Side-chain changes in a minibinder against the mycofactocin system transcriptional regulator

A phenylalanine, sharing a helix with three arginines, was the most distinctive residue of the site we examined. It belonged to our target, the mycofactocin system transcriptional regulator from Actinomycetes, and it placed a greasy aromatic ring amid positive charge.

The target had this sequence: MKTTADSDRATGGGAARPRTGRAKATTAAELERIGLDLFVARGFDAVTVDDIASAAGIGRRTFFRYYASKNDLPWGDFDGLLRGMRENLDAIPEDVPLAAALRQAIIDFNAFPASDMAHHRRRMRVLLESQTLVAHSALRYADWRRVVSDFSASRLALHPDHVLPNVIGRVCLAISLASYEQWLHDEKADLPTLIAAGFKGLGAIFAAHDEEVTRAHEDA

The starting design was an 89-residue minibinder: GLEDAIKRALQSPELDDDEREWLSLLLLIVQSDPGNPDLDNEAVDFFVHNVEMRKGIGHPVTPIVKKILRAFLPWADAEVAARARALLQ

The predicted pose of the binder on its target:
Amino acid sequence: MKTTADSDRATGGGAARPRTGRAKATTAAELERIGLDLFVARGFDAVTVDDIASAAGIGRRTFFRYYASKNDLPWGDFDGLLRGMRENLDAIPEDVPLAAALRQAIIDFNAFPASDMAHHRRRMRVLLESQTLVAHSALRYADWRRVVSDFSASRLALHPDHVLPNVIGRVCLAISLASYEQWLHDEKADLPTLIAAGFKGLGAIFAAHDEEVTRAHEDA
Amino acid sequence: GLEDAIKRALQSPELDDDEREWLSLLLLIVQSDPGNPDLDNEAVDFFVHNVEMRKGIGHPVTPIVKKILRAFLPWADAEVAARARALLQ
Repeated sequence: MKTTADSDRATGGGAARPRTGRAKATTAAELERIGLDLFVARGFDAVTVDDIASAAGIGRRTFFRYYASKNDLPWGDFDGLLRGMRENLDAIPEDVPLAAALRQAIIDFNAFPASDMAHHRRRMRVLLESQTLVAHSALRYADWRRVVSDFSASRLALHPDHVLPNVIGRVCLAISLASYEQWLHDEKADLPTLIAAGFKGLGAIFAAHDEEVTRAHEDA
Repeated sequence: GLEDAIKRALQSPELDDDEREWLSLLLLIVQSDPGNPDLDNEAVDFFVHNVEMRKGIGHPVTPIVKKILRAFLPWADAEVAARARALLQ
């Protein structure tokens, strides 16, 4: 998962006075970096908002202008990323098969420049390995699954509440999270390759099961 | 005043830990210059802002938060009050 990169807006001239509006956008990205470093060093539960604010040279009031909770900090602009994923899916031609469209959009959702790799590993380690953050992730993962299930329902001409689009959403999330778990433990692993392997492996297993059922009916 | 409304809100057992932290900070802010209407409005704006952020990530605006928003309205300027009322819908 990527955070939105802000525009580089270096303060030109070294003025001593803070800039409230522009610092807000830059400060949010800086708070994420500082908070993630503290979470990795001390554990998520041990780090307070006061600790993050102090490390950033700000007060708690200023922190809460950017994040309602320290739980929100590792997520960055997740809603923006989800809007991008929805747009990417909607742009895929209708003659591309559903599974191929989902695989590519999920790989693209999780793409990051090499220069961001260390930061993204820290973010995902914190999100996946902190019991408190795992417990608080449900709403965001539900939103992520909804992007997939809405697209799937549209492609399959099914009602959004039908079980199949909802299963597809949950399976896609499971492939993604399992891929990240392996990626975090194997520095040589390539995340797009792991995601693609998840789709391929599940497809092969279900195809083999269908062949076995078909042969059983024909032999009877 | 607003200080009394904040103290009353803090007595509610229905608040989560983040909401308690916000309200505790607001109490300190308004106590620093009691009766200052600009500071009171900033405190309400702060509370509204955090509720808006939570709603934006899918948290419902709970009944206790709605009760607090209504209690804070008298100290909000027109812009902050309009935002608070949107959260009450």

Every structure was computed, and every verdict came from a prediction of the interface, with no affinity measured. Each mutant was made from the best design so far and compared with it.

1. W22L, in the binder's second helix, was predicted to diminish binding. It traded a broad aromatic ring for a smaller aliphatic side chain, but neither the start nor the mutant could be placed reliably on the target, so contacts offered no explanation. Trp22 stayed.

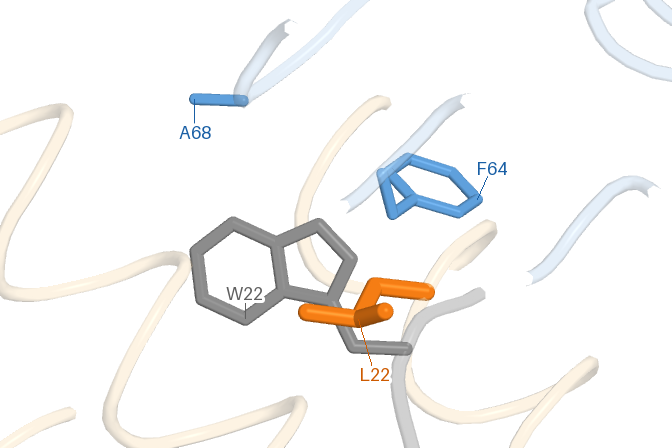
W22L is shown with target Phe64 and Ala68, with the old side chain in gray, the new one in orange and target residues in blue. Here and below, any dashes link polar atoms that lie close in one sampled model; the discussion ignores those that don't recur across predictions.

2. M53V, in the third helix, also diminished predicted binding. A long, flexible side chain became a short, branched one. With no dependable model of either complex, the cause remained open, and Met53 was kept.

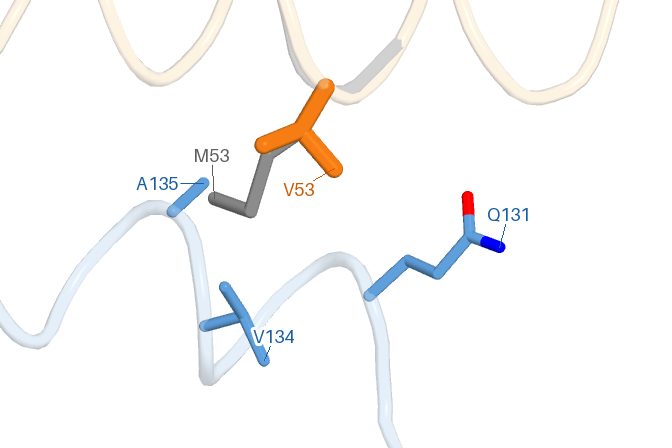
M53V is shown with target Gln131, Val134 and Ala135, with the old binder laid onto the new pose.

3. For I29R, back in the second helix, the prediction was diminished binding. This put a positive charge in place of a hydrophobic side chain, but the binder's position was still too uncertain for us to read contacts. The start remained the best design so far.

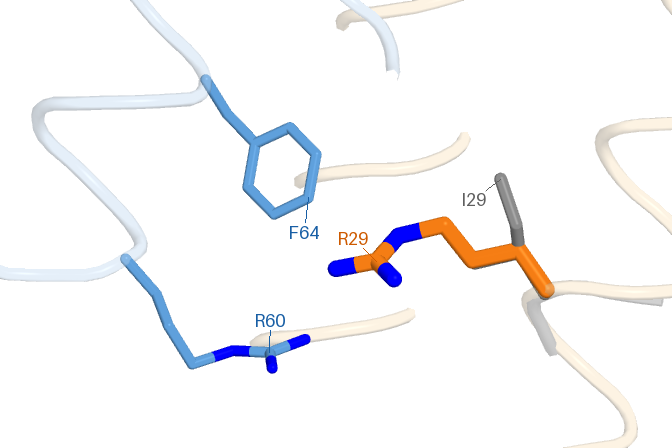
I29R is shown with target Arg60 and Phe64, with the old binder laid onto the new pose.

4. L25V, in the same helix, was predicted to boost binding greatly. The binder now took up a well-defined position, with its Val25 nestled against target Arg60, Arg61 and Phe64. Valine is one carbon smaller than leucine, and it plausibly fitted between the ring and the arginines' hydrocarbon stems where leucine had been too long. This mutant became the best design so far.

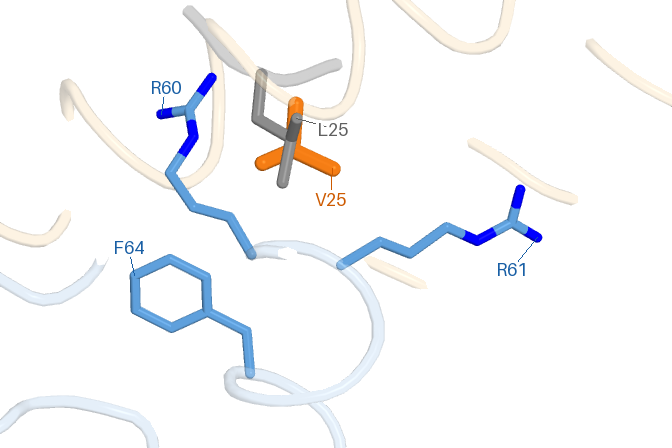
L25V is shown with target Arg60, Arg61 and Phe64.

5. L28E/F46L gave a predicted boost in binding. In the binder's second helix, Leu28 had only grazed target Arg60, whereas Glu28 formed a salt bridge with it. In the third helix, Phe46 had rested on target Arg61 and Phe64; Leu46 kept both and added Arg65. Binder Glu21 also gained packing against target Val49 and Arg60. Charge pairing, an easier fit or both may have helped, since neither substitution was tried alone. Both were carried forward.

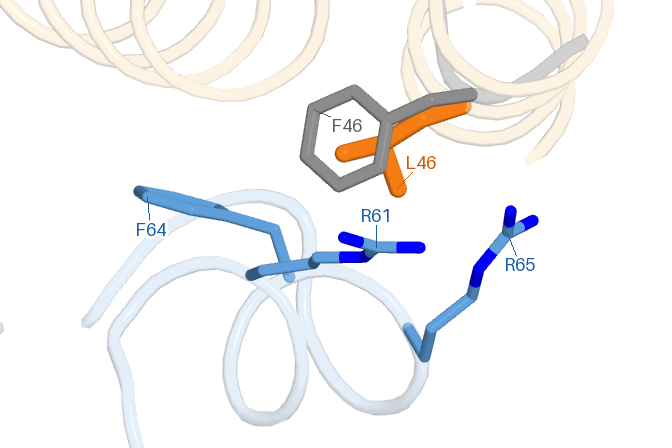
F46L is shown with target Arg61, Phe64 and Arg65.

6. H49R left predicted binding about the same. His49, in the binder's third helix, had lain against target Arg65 and hydrogen-bonded to its backbone, and arginine did both jobs too. Binder Asn50 gained packing on target Ala68 without evident benefit, and His49 stayed.

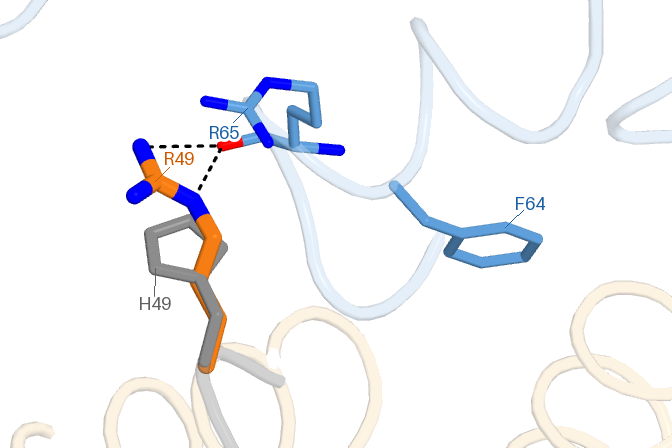
H49R is shown with target Phe64 and Arg65.

7. N50F/I57Y, both in the third helix, was predicted to diminish binding sharply. Binder Asn50 had only brushed target Phe64 and Ala68; Phe50 pressed against Phe64, while binder Leu46 lost its hold on that ring. Binder Ile57 had leaned on target Arg140, but Tyr57 met Asp72 instead. Crowding near the target's ring was a possible cause, though either substitution could have contributed. Neither was kept.

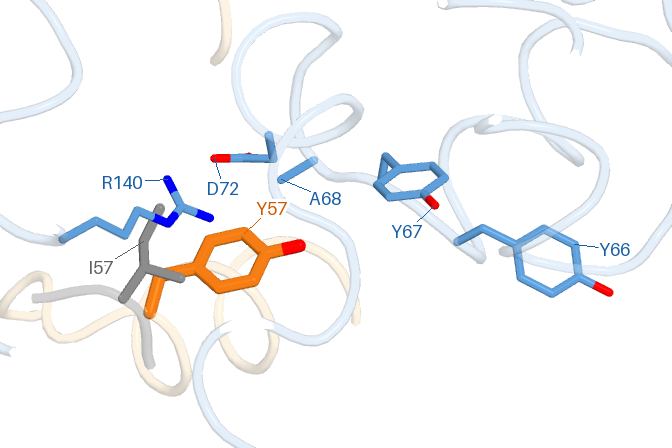
I57Y is shown with target Tyr66, Tyr67, Ala68, Asp72 and Arg140.

8. With N50D, predicted binding was greatly diminished. The binder's asparagine had made only glancing contact with target Phe64 and Ala68, yet with aspartate the complex could no longer be modelled with confidence. The two side chains are similar in size, so the cost may have come from placing a charge beside nonpolar groups. Asn50 was retained.

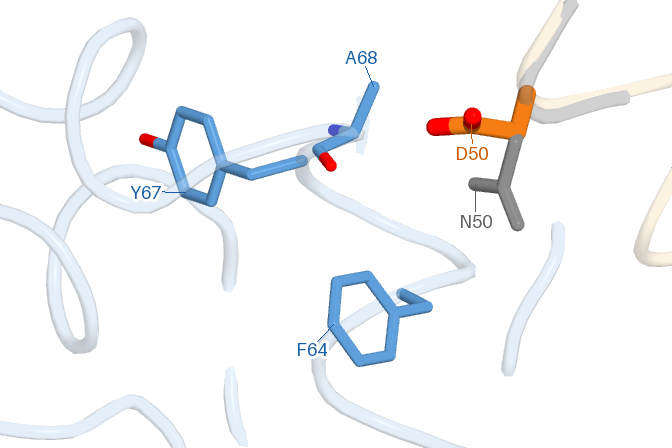
N50D is shown with target Phe64, Tyr67 and Ala68, with the mutant laid onto the earlier design's pose.

9. H49D made little difference to predicted binding. Binder Asp49 formed a salt bridge with target Arg65 in place of histidine's packing and backbone hydrogen bond, perhaps an even trade. Binder Asn50 and Met53 picked up contacts with target Ala68 and Arg65, respectively, but the best design so far was unchanged.

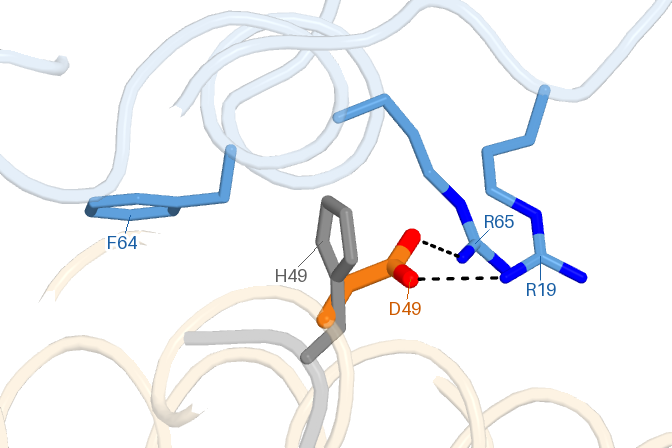
H49D is shown with target Arg19, Phe64 and Arg65.

10. H49E was likewise predicted to leave binding much as it was. The longer acid also exchanged histidine's contacts for a salt bridge to target Arg65, with the same gains at binder Asn50 and Met53. Extra reach apparently bought nothing, and the substitution was set aside.

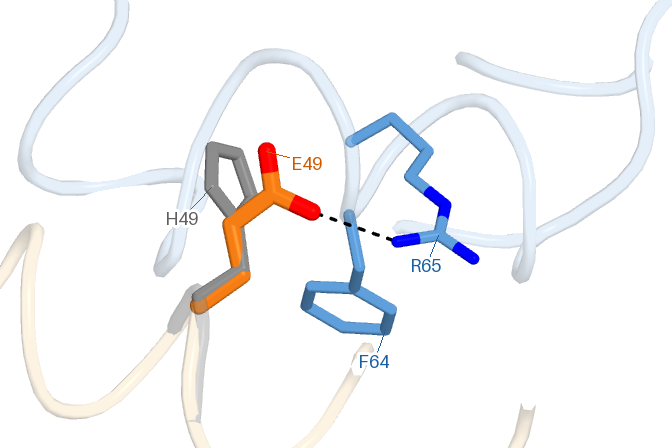
H49E is shown with target Phe64 and Arg65.

11. N50Y was predicted to diminish binding severely. Where asparagine had scarcely reached target Phe64, binder Tyr50 packed against it, and binder Leu46 again lost that contact. Binder Glu21 also lost both its packing and its salt bridge with target Arg60, although binder Met53 gained contact with target Arg65. The bulky ring seemed to disturb the surrounding interface, and Asn50 stayed.

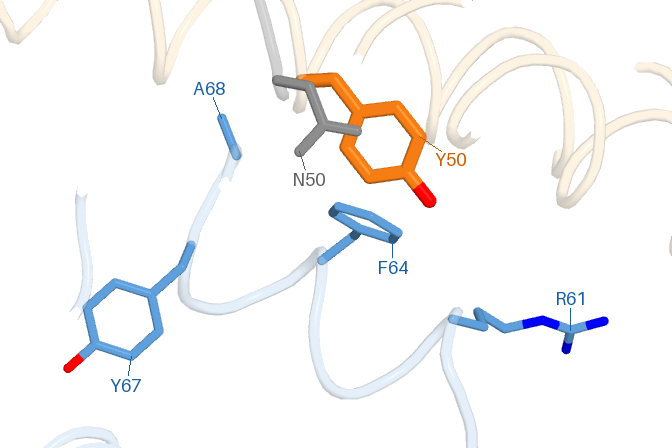
N50Y is shown with target Arg61, Phe64, Tyr67 and Ala68.

12. After G56N, predicted binding was essentially unchanged. Late in the binder's third helix, glycine and asparagine alike only skimmed target Asp79, suggesting a peripheral position. Binder Glu21 lost its packing on target Arg60 at no clear cost. The mutant was not kept.

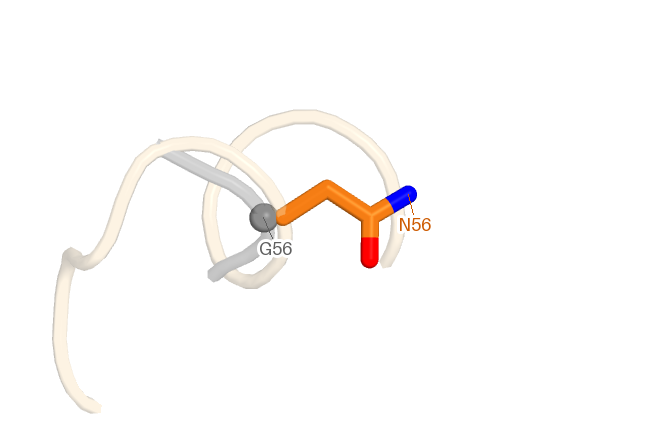
G56N is shown with no target residue close enough to be drawn.

13. D45S had no clear effect on predicted binding. Asp45, in the binder's third helix, had formed a salt bridge with target Arg65, while serine made no lasting contact with the target. That bridge appeared dispensable, perhaps because water competes well for charged groups at an interface's rim. Asp45 remained.

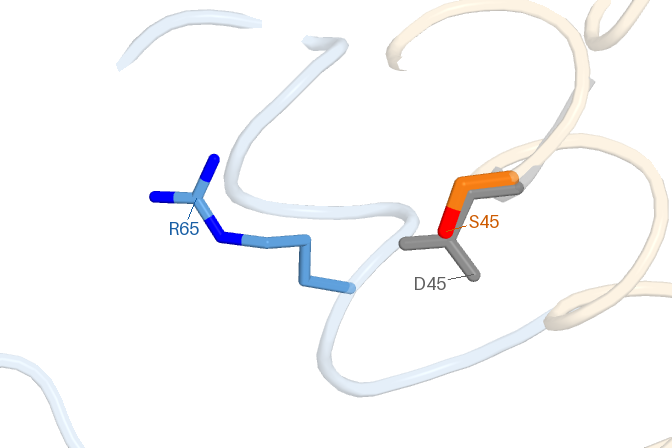
D45S is shown with target Arg65.

14. With W22R/H59Y, predicted binding held about level. Like the tryptophan, binder Arg22 lay against target Phe64 and Ala68 and hydrogen-bonded to the Ala68 backbone. In a binder loop, Tyr59 rested on target Leu139 as histidine had. Binder Asn50 and Arg54 gained packing on target Ala68, while binder Asp18 and Met53 lost theirs on target Ser69 and Tyr66, respectively. Gains and losses may have balanced, and neither substitution went forward.

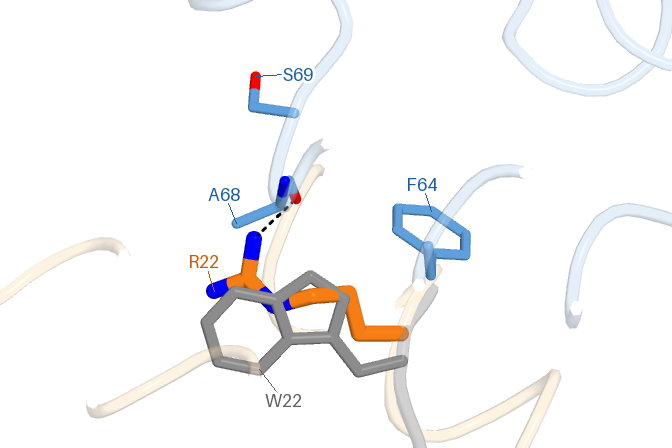
W22R is shown with target Phe64, Ala68 and Ser69.

15. V25F/H49E diminished predicted binding by a wide margin. Binder Phe25 touched target Arg60, Arg61 and Phe64 as valine had, but Arg60 lost its packing with binder Glu21 and its hydrogen bond with binder Ser24. Binder Glu49 packed and formed a salt bridge with target Arg65, without histidine's backbone hydrogen bond, and the earlier gains at binder Asn50 and Met53 returned. Because H49E alone had been neutral, V25F was the likely cause, perhaps by wedging the helices apart. The pair was dropped.

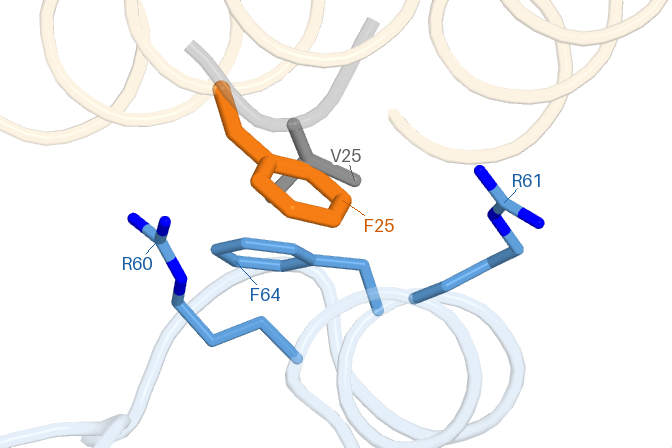
V25F is shown with target Arg60, Arg61 and Phe64.

16. D45E/H59R was predicted neither to boost nor to diminish binding appreciably. Binder Glu45 preserved aspartate's salt bridge with target Arg65, and binder Arg59 took over histidine's packing on target Leu139. The longer side chains seemed to do the same work, and the best design so far stood.

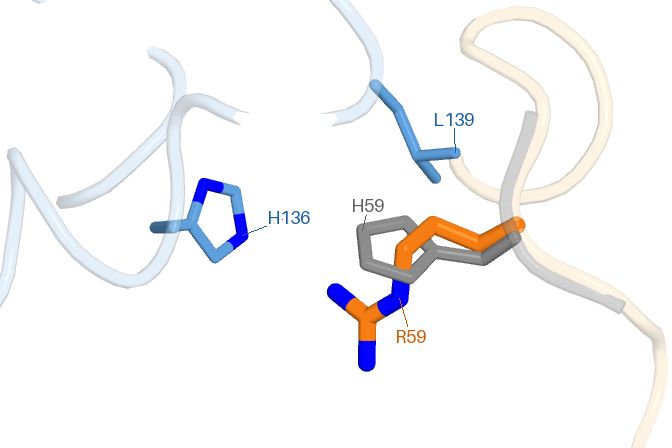
H59R is shown with target His136 and Leu139.

The best design overall was mutant 5, carrying L25V/L28E/F46L. It was predicted to bind far better than the start, through a confidently modelled interface.

Its sequence was: GLEDAIKRALQSPELDDDEREWLSVLLEIVQSDPGNPDLDNEAVDLFVHNVEMRKGIGHPVTPIVKKILRAFLPWADAEVAARARALLQ

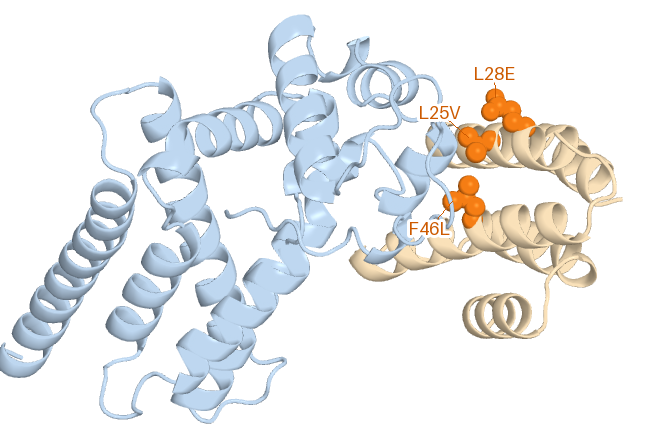
The whole final complex is shown with the target in pale blue, the binder in pale orange and the side chains of L25V/L28E/F46L as orange spheres.

So what did this target want from a binder? The predictions favored compact hydrophobic packing around target Phe64, bordered by acids facing the arginines. The clearest preference was for a small side chain at binder position 25, where valine far outperformed leucine and, by inference, phenylalanine. Binder Trp22 and Leu46 shared the target's ring, while binder Glu21 and Glu28 paired with target Arg60, and binder Glu42 with target Arg61. Glu28 and Leu46 earned their support only as a pair.

Around that centre, binder Asp18 and Ser24 supplied hydrogen bonds, and Ile29, Met53, Ile57 and His59 supplied packing. Binder positions 45, 49, 56 and 59 tolerated the substitutions tried, and adding or removing a salt bridge to target Arg65 made little predicted difference. The predictions disfavored W22L, I29R and M53V, though only in the poorly placed starting design. Above all, they favored avoiding bulk at binder position 25 and keeping a small, neutral asparagine at position 50, where every mutant with an aromatic ring or an acid fared far worse.